# Nanobody side chains at the surface of a head-tail adaptor protein

The target is the head-tail adaptor protein from Brevundimonas.

Target sequence: MMSFAGRVARMQDAVFQTLGEDADWAGFPDPVRVRYREFDAVEGFGGSQVLVADRVIMVRRSEIQSPVDGDLVVLVASGRRFRVTGDPKIDRKGRWVCVVAEE

Starting nanobody, numbered sequentially along the chain rather than by an antibody scheme: QVQLQESGGGLVQAGGSLRLSCAASAATFSDYYLGWYRQAPGKERAAAAAANPGGYTRAADSVKGRFTISRDNAKNTVYLQMNSLKPEDTAVYYCAAKLPTRLGYDYWGQGTQVTVSS

Every structure and every change in binding described here is a computed prediction, not a measurement.

## P100 in CDR3

The first mutant carries the swap P100Y, and its predicted binding is greatly reduced. In the parent sequence, meaning the best design so far, the binder's P100 only grazes target residues V68, G70, D71 and L72. With tyrosine there, the nanobody cannot be placed on the target with confidence. Proline is compact and restricts the backbone, so the swap may loosen CDR3, crowd the interface, or both.

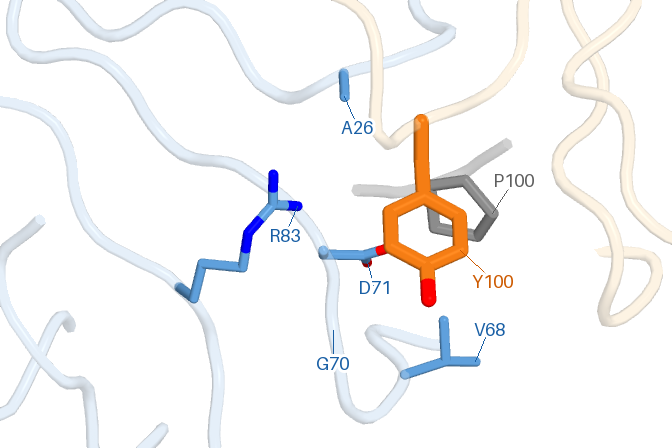
P100Y is shown with the old side chain in gray, the new one in orange, and target residues A26, V68, G70, D71 and R83 in blue. Here and below, any dashes link polar atoms that lie close in one sampled model; only those that persist from model to model count as bonds in the text.

## CDR2 and the target's loops

With R58F, the modelled interaction gets much weaker. The binder's R58 lies against target F28 and P29, hydrogen bonds to the backbone of P29 and E63, and forms a salt bridge with E63, so it links two target loops. Phenylalanine offers a surface for packing but has neither a charge nor side-chain hydrogen-bond donors, which may be why no reliable complex emerges.

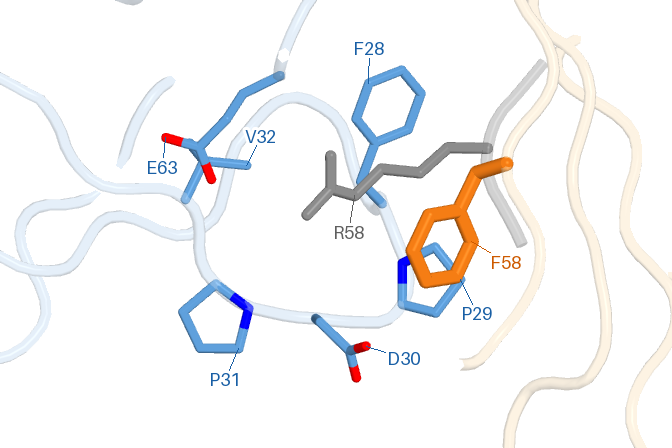
R58F is shown beside target residues F28, P29, D30 and E63.

The mutant R58M ranks far worse than the parent sequence. Methionine is long and flexible, and in principle it could mimic the way arginine's aliphatic stem rests on target F28 and P29. Yet the binding mode becomes uncertain, suggesting that the stem is insufficient without the polar guanidinium group at its tip.

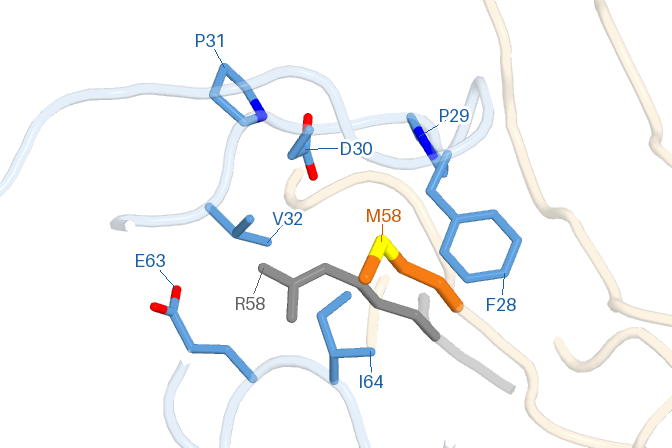
R58M appears with target residues F28, P29, E63 and I64.

R58S is expected to be a much weaker binder. Serine can hydrogen bond, but it is probably too short to reach the target backbone at P29 and E63 or to cover F28 as arginine does. This mutant has no well-defined position on the target, and the parent sequence keeps R58.

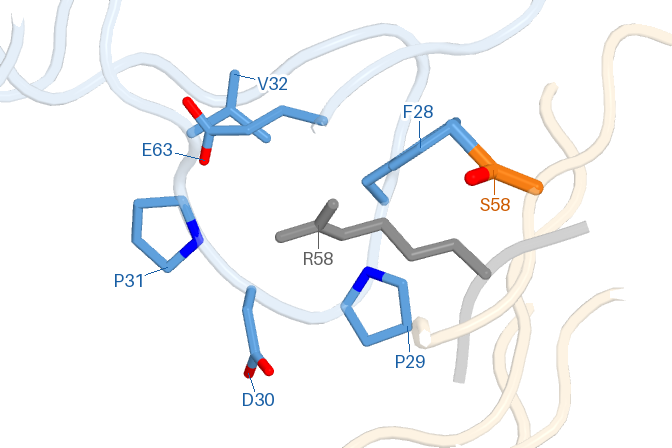
R58S is drawn near the target's F28 to V32 stretch and E63.

For N52S, predicted binding is sharply reduced. The binder's N52 sits against target F28 and hydrogen bonds to the backbone of S66, whereas the serine mutant gives no dependable arrangement of the two proteins. Although both residues are small and polar, asparagine's extra reach may be what lets it touch both loops at once.

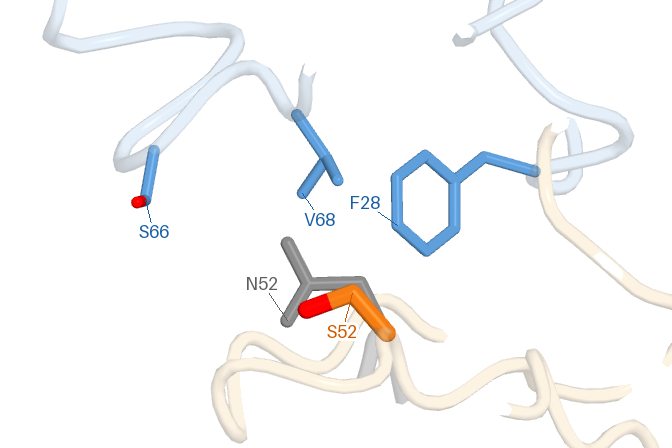
N52S is shown with target residues F28, S66 and V68.

With G54L, the modelled interaction gets much stronger. The binder's G54 has no lasting contact with the target, while leucine packs against target V68. Covering this hydrophobic side chain with another is a plausible source of the gain.

Other contacts shift too. The binder's K98 now rests on target G27, while Y33 loses its packing against target A26, T101 its packing against target R83, and R58 its salt bridge with target E63. That salt bridge therefore seems not to be the main reason arginine matters. G54L is carried forward into the parent sequence.

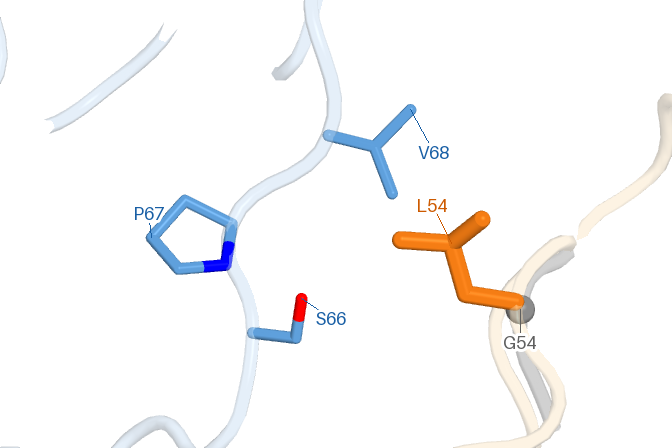
G54L is shown next to target residues S66, P67 and V68.

## Contacts around target G27 and V68

Predicted binding is much weaker for Y105M. In CDR3, the binder's Y105 lies against target G27 and hydrogen bonds to its backbone. Glycine leaves the main chain exposed, which suits a flat ring bearing a hydroxyl. Methionine has neither feature, and losing them may explain why the mutant cannot be positioned reliably.

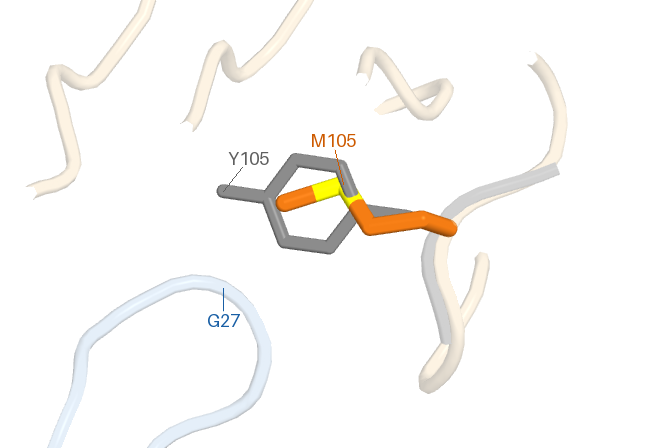
Y105M, laid onto the earlier design's pose, is shown with target G27.

The swap L54F ranks far worse than the parent sequence. Leucine's contact with target V68 gives way to a complex too uncertain to interpret. Phenylalanine is also hydrophobic, so the difference probably lies in shape: a broad, rigid ring may not fit where a branched aliphatic chain does. L54 stays.

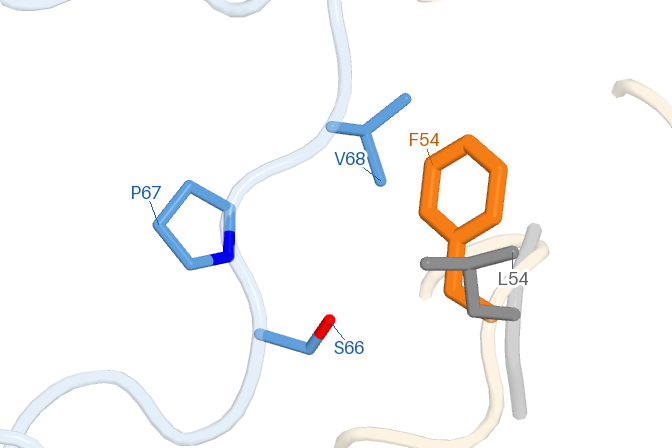
L54F is overlaid on the earlier design's pose beside target S66, P67 and V68.

## CDR2 near target P29 and Q65

With A59L, predicted binding is essentially unchanged. The binder's A59 only brushes target P29, and leucine makes similarly faint contact with P29 and D30. Added hydrophobic bulk seems to bring little when it does not settle against the target. The swap is not carried forward.

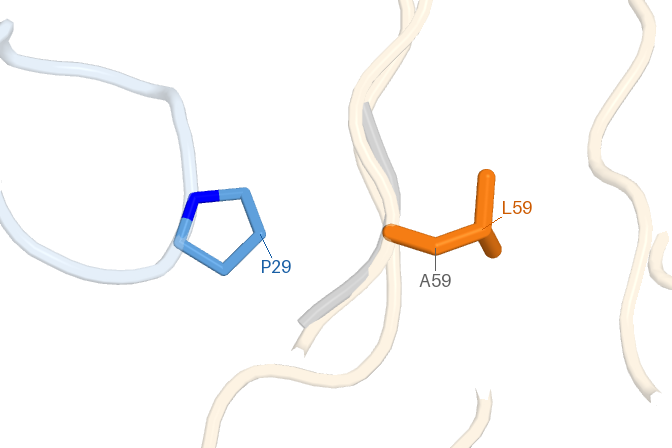
A59L is drawn with target residue P29.

With Y56Q, predicted binding is improved. The binder's Y56 rests on target Q65 and S66 without hydrogen bonding to them. Glutamine packs against target F28, I64 and Q65, and hydrogen bonds to the backbone of E63, Q65 and S66. Elsewhere, the binder's L54 gains packing against target S66, and its D61 against target D30.

Loops often leave backbone groups free to pair, and a flexible amide that both donates and accepts hydrogen bonds appears to suit this one better than a ring does. The parent sequence now carries G54L+Y56Q.

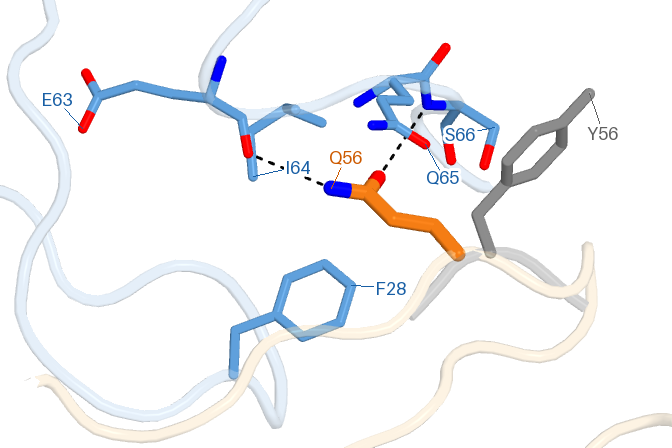
Y56Q is shown among target residues F28, E63, I64, Q65 and S66.

## Along the target's A26 to P29 loop

K98N is expected to be a far weaker binder than the updated parent sequence. The binder's K98, in CDR3, now only skims target A26 and G27, yet asparagine leaves the complex poorly defined. Such light contacts do not explain so large an effect. Lysine might help to shape CDR3, but that is conjecture.

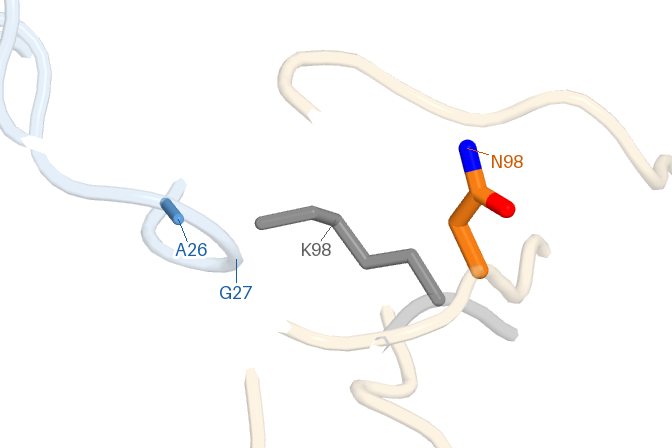
K98N appears beside target residues A26 and G27.

For R58Y, the modelled interaction gets much weaker. In this parent sequence, R58 still covers target F28 and P29 and hydrogen bonds to the backbone of E63. Tyrosine combines a packing surface with a hydrogen-bond donor, but yields no trustworthy placement. Taken with phenylalanine, methionine and serine, it suggests that the site needs arginine's particular mix of reach, flexibility and a charged, hydrogen-bonding tip.

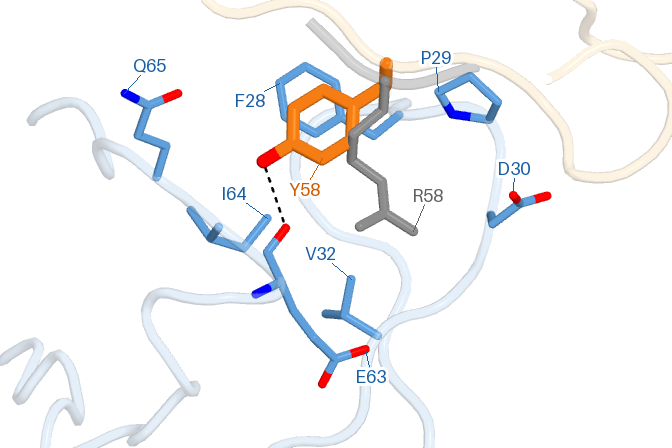
R58Y is shown with target residues F28, P29, E63, I64 and Q65.

## The patch around target V68 and L72

The mutant P100N ranks far worse. In the parent sequence, P100 now packs against target V68 and D71, and its backbone hydrogen bonds to the backbone of target L72. With asparagine, no clear binding mode is found. The carbonyl needed for that bond is still present, so the loss may come from removing the ring that packs and holds the backbone in position.

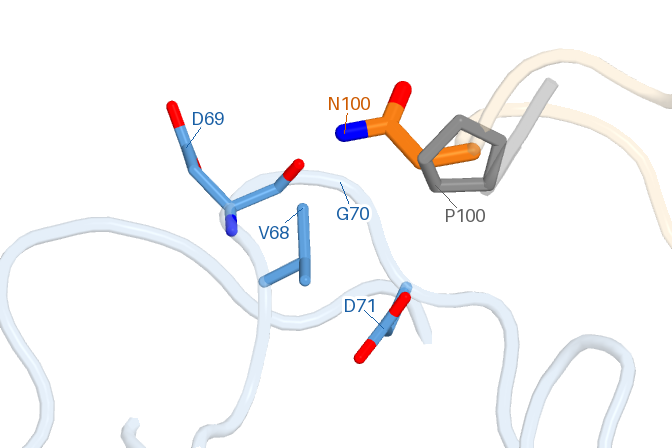
P100N, placed on the earlier design's pose, is shown with target V68, D69, G70 and D71.

Predicted binding is greatly reduced by L103M. The binder's L103 rests on L72, in a target strand. Methionine keeps that contact and also reaches target R81, while the binder's D61 loses its packing against target D30. These changes do not readily account for the size of the drop. Branched leucine may fit more snugly or be easier to hold still; in any case, touching an additional target residue does not guarantee a better design.

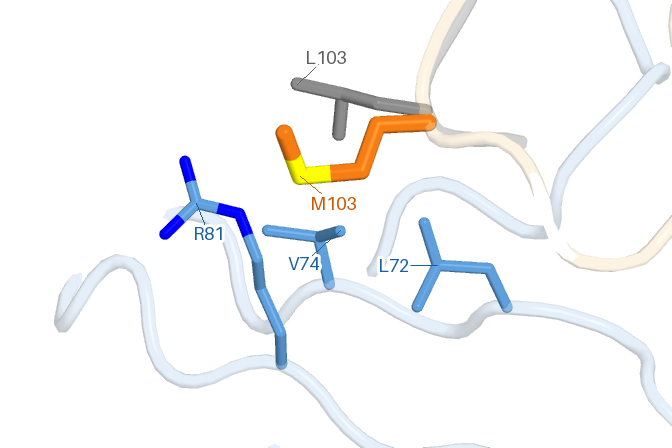
L103M is drawn with target residues L72, V74 and R81.

P100T is expected to be a much weaker binder. Where proline meets target V68, D71 and L72, threonine gives no settled interface to compare. It is close to proline in size, so crowding alone is an unlikely explanation. Tyrosine, asparagine and threonine all remove proline's backbone constraint, making loop shape a reasonable common cause.

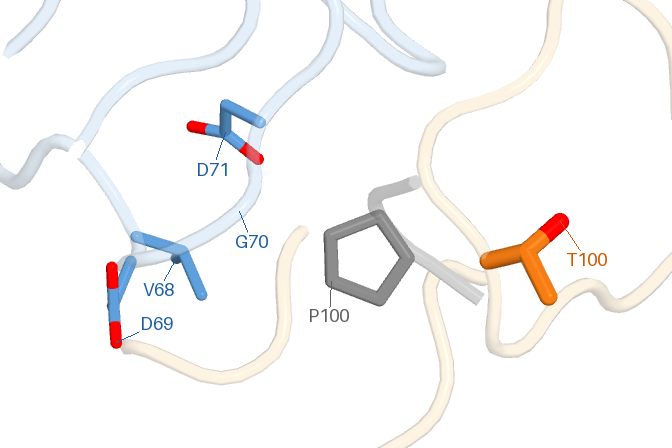
P100T is superposed on the earlier design's pose near target V68, D69, G70 and D71.

With L54Y, predicted binding is far weaker. The binder's L54 nestles against target S66 and V68, whereas the tyrosine mutant has no convincing fit to the target. The result echoes L54F and supports the inference that an aromatic ring, with or without a hydroxyl, is too bulky or rigid here.

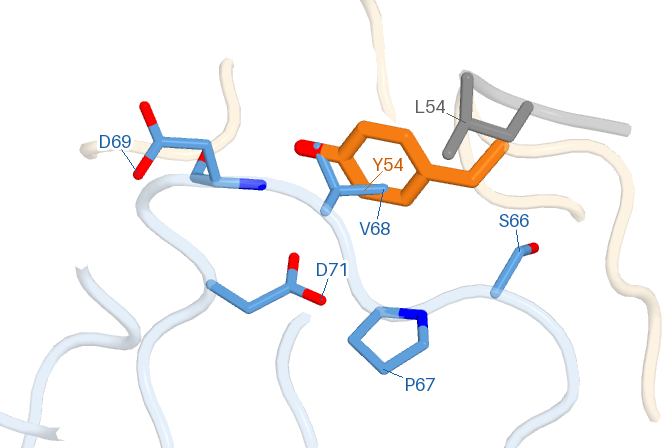
L54Y, laid onto the earlier design's pose, appears with target S66, P67, V68, D69 and D71.

## The interface as a whole

The best design is G54L+Y56Q. It ranks far better than the starting nanobody, and its interface is predicted with confidence.

Final sequence: QVQLQESGGGLVQAGGSLRLSCAASAATFSDYYLGWYRQAPGKERAAAAAANPLGQTRAADSVKGRFTISRDNAKNTVYLQMNSLKPEDTAVYYCAAKLPTRLGYDYWGQGTQVTVSS

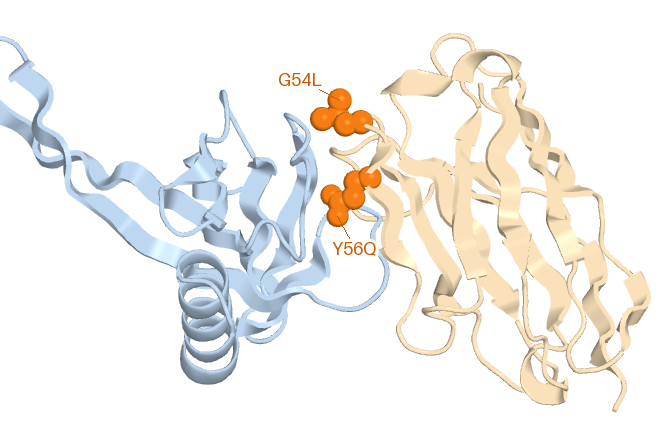
The whole final complex is shown with the target in pale blue, the binder in pale orange, and the side chains changed by G54L+Y56Q as orange spheres.

The predictions favor a binder whose CDR2 spans the target's F28 and P29 and its E63 to V68 loop. That calls for polar side chains able both to pack against target F28 and to reach the loop's backbone: asparagine at binder position 52, glutamine at 56 and arginine at 58. Beside them, position 54 favors leucine, an aliphatic partner for target V68.

In CDR3, the predictions favor proline at 100 against target V68 and D71, leucine at 103 against target L72, and tyrosine at 105 against target G27. Lysine is preferred to asparagine at 98. The binder's Y33 also packs along target A26 to F28 and hydrogen bonds to D71, and framework residues meet target P29 and D30, although no swap tests these contacts.

The changes to avoid, on these predictions, are aromatic rings at binder position 54, shortening N52, replacing R58 or P100, and putting methionine in place of L103 or Y105. Extra bulk at 59 brings no expected benefit. Nor should a residue be assumed free to change because its contacts are light, since K98 and P100 are both highly sensitive in the modelled complex.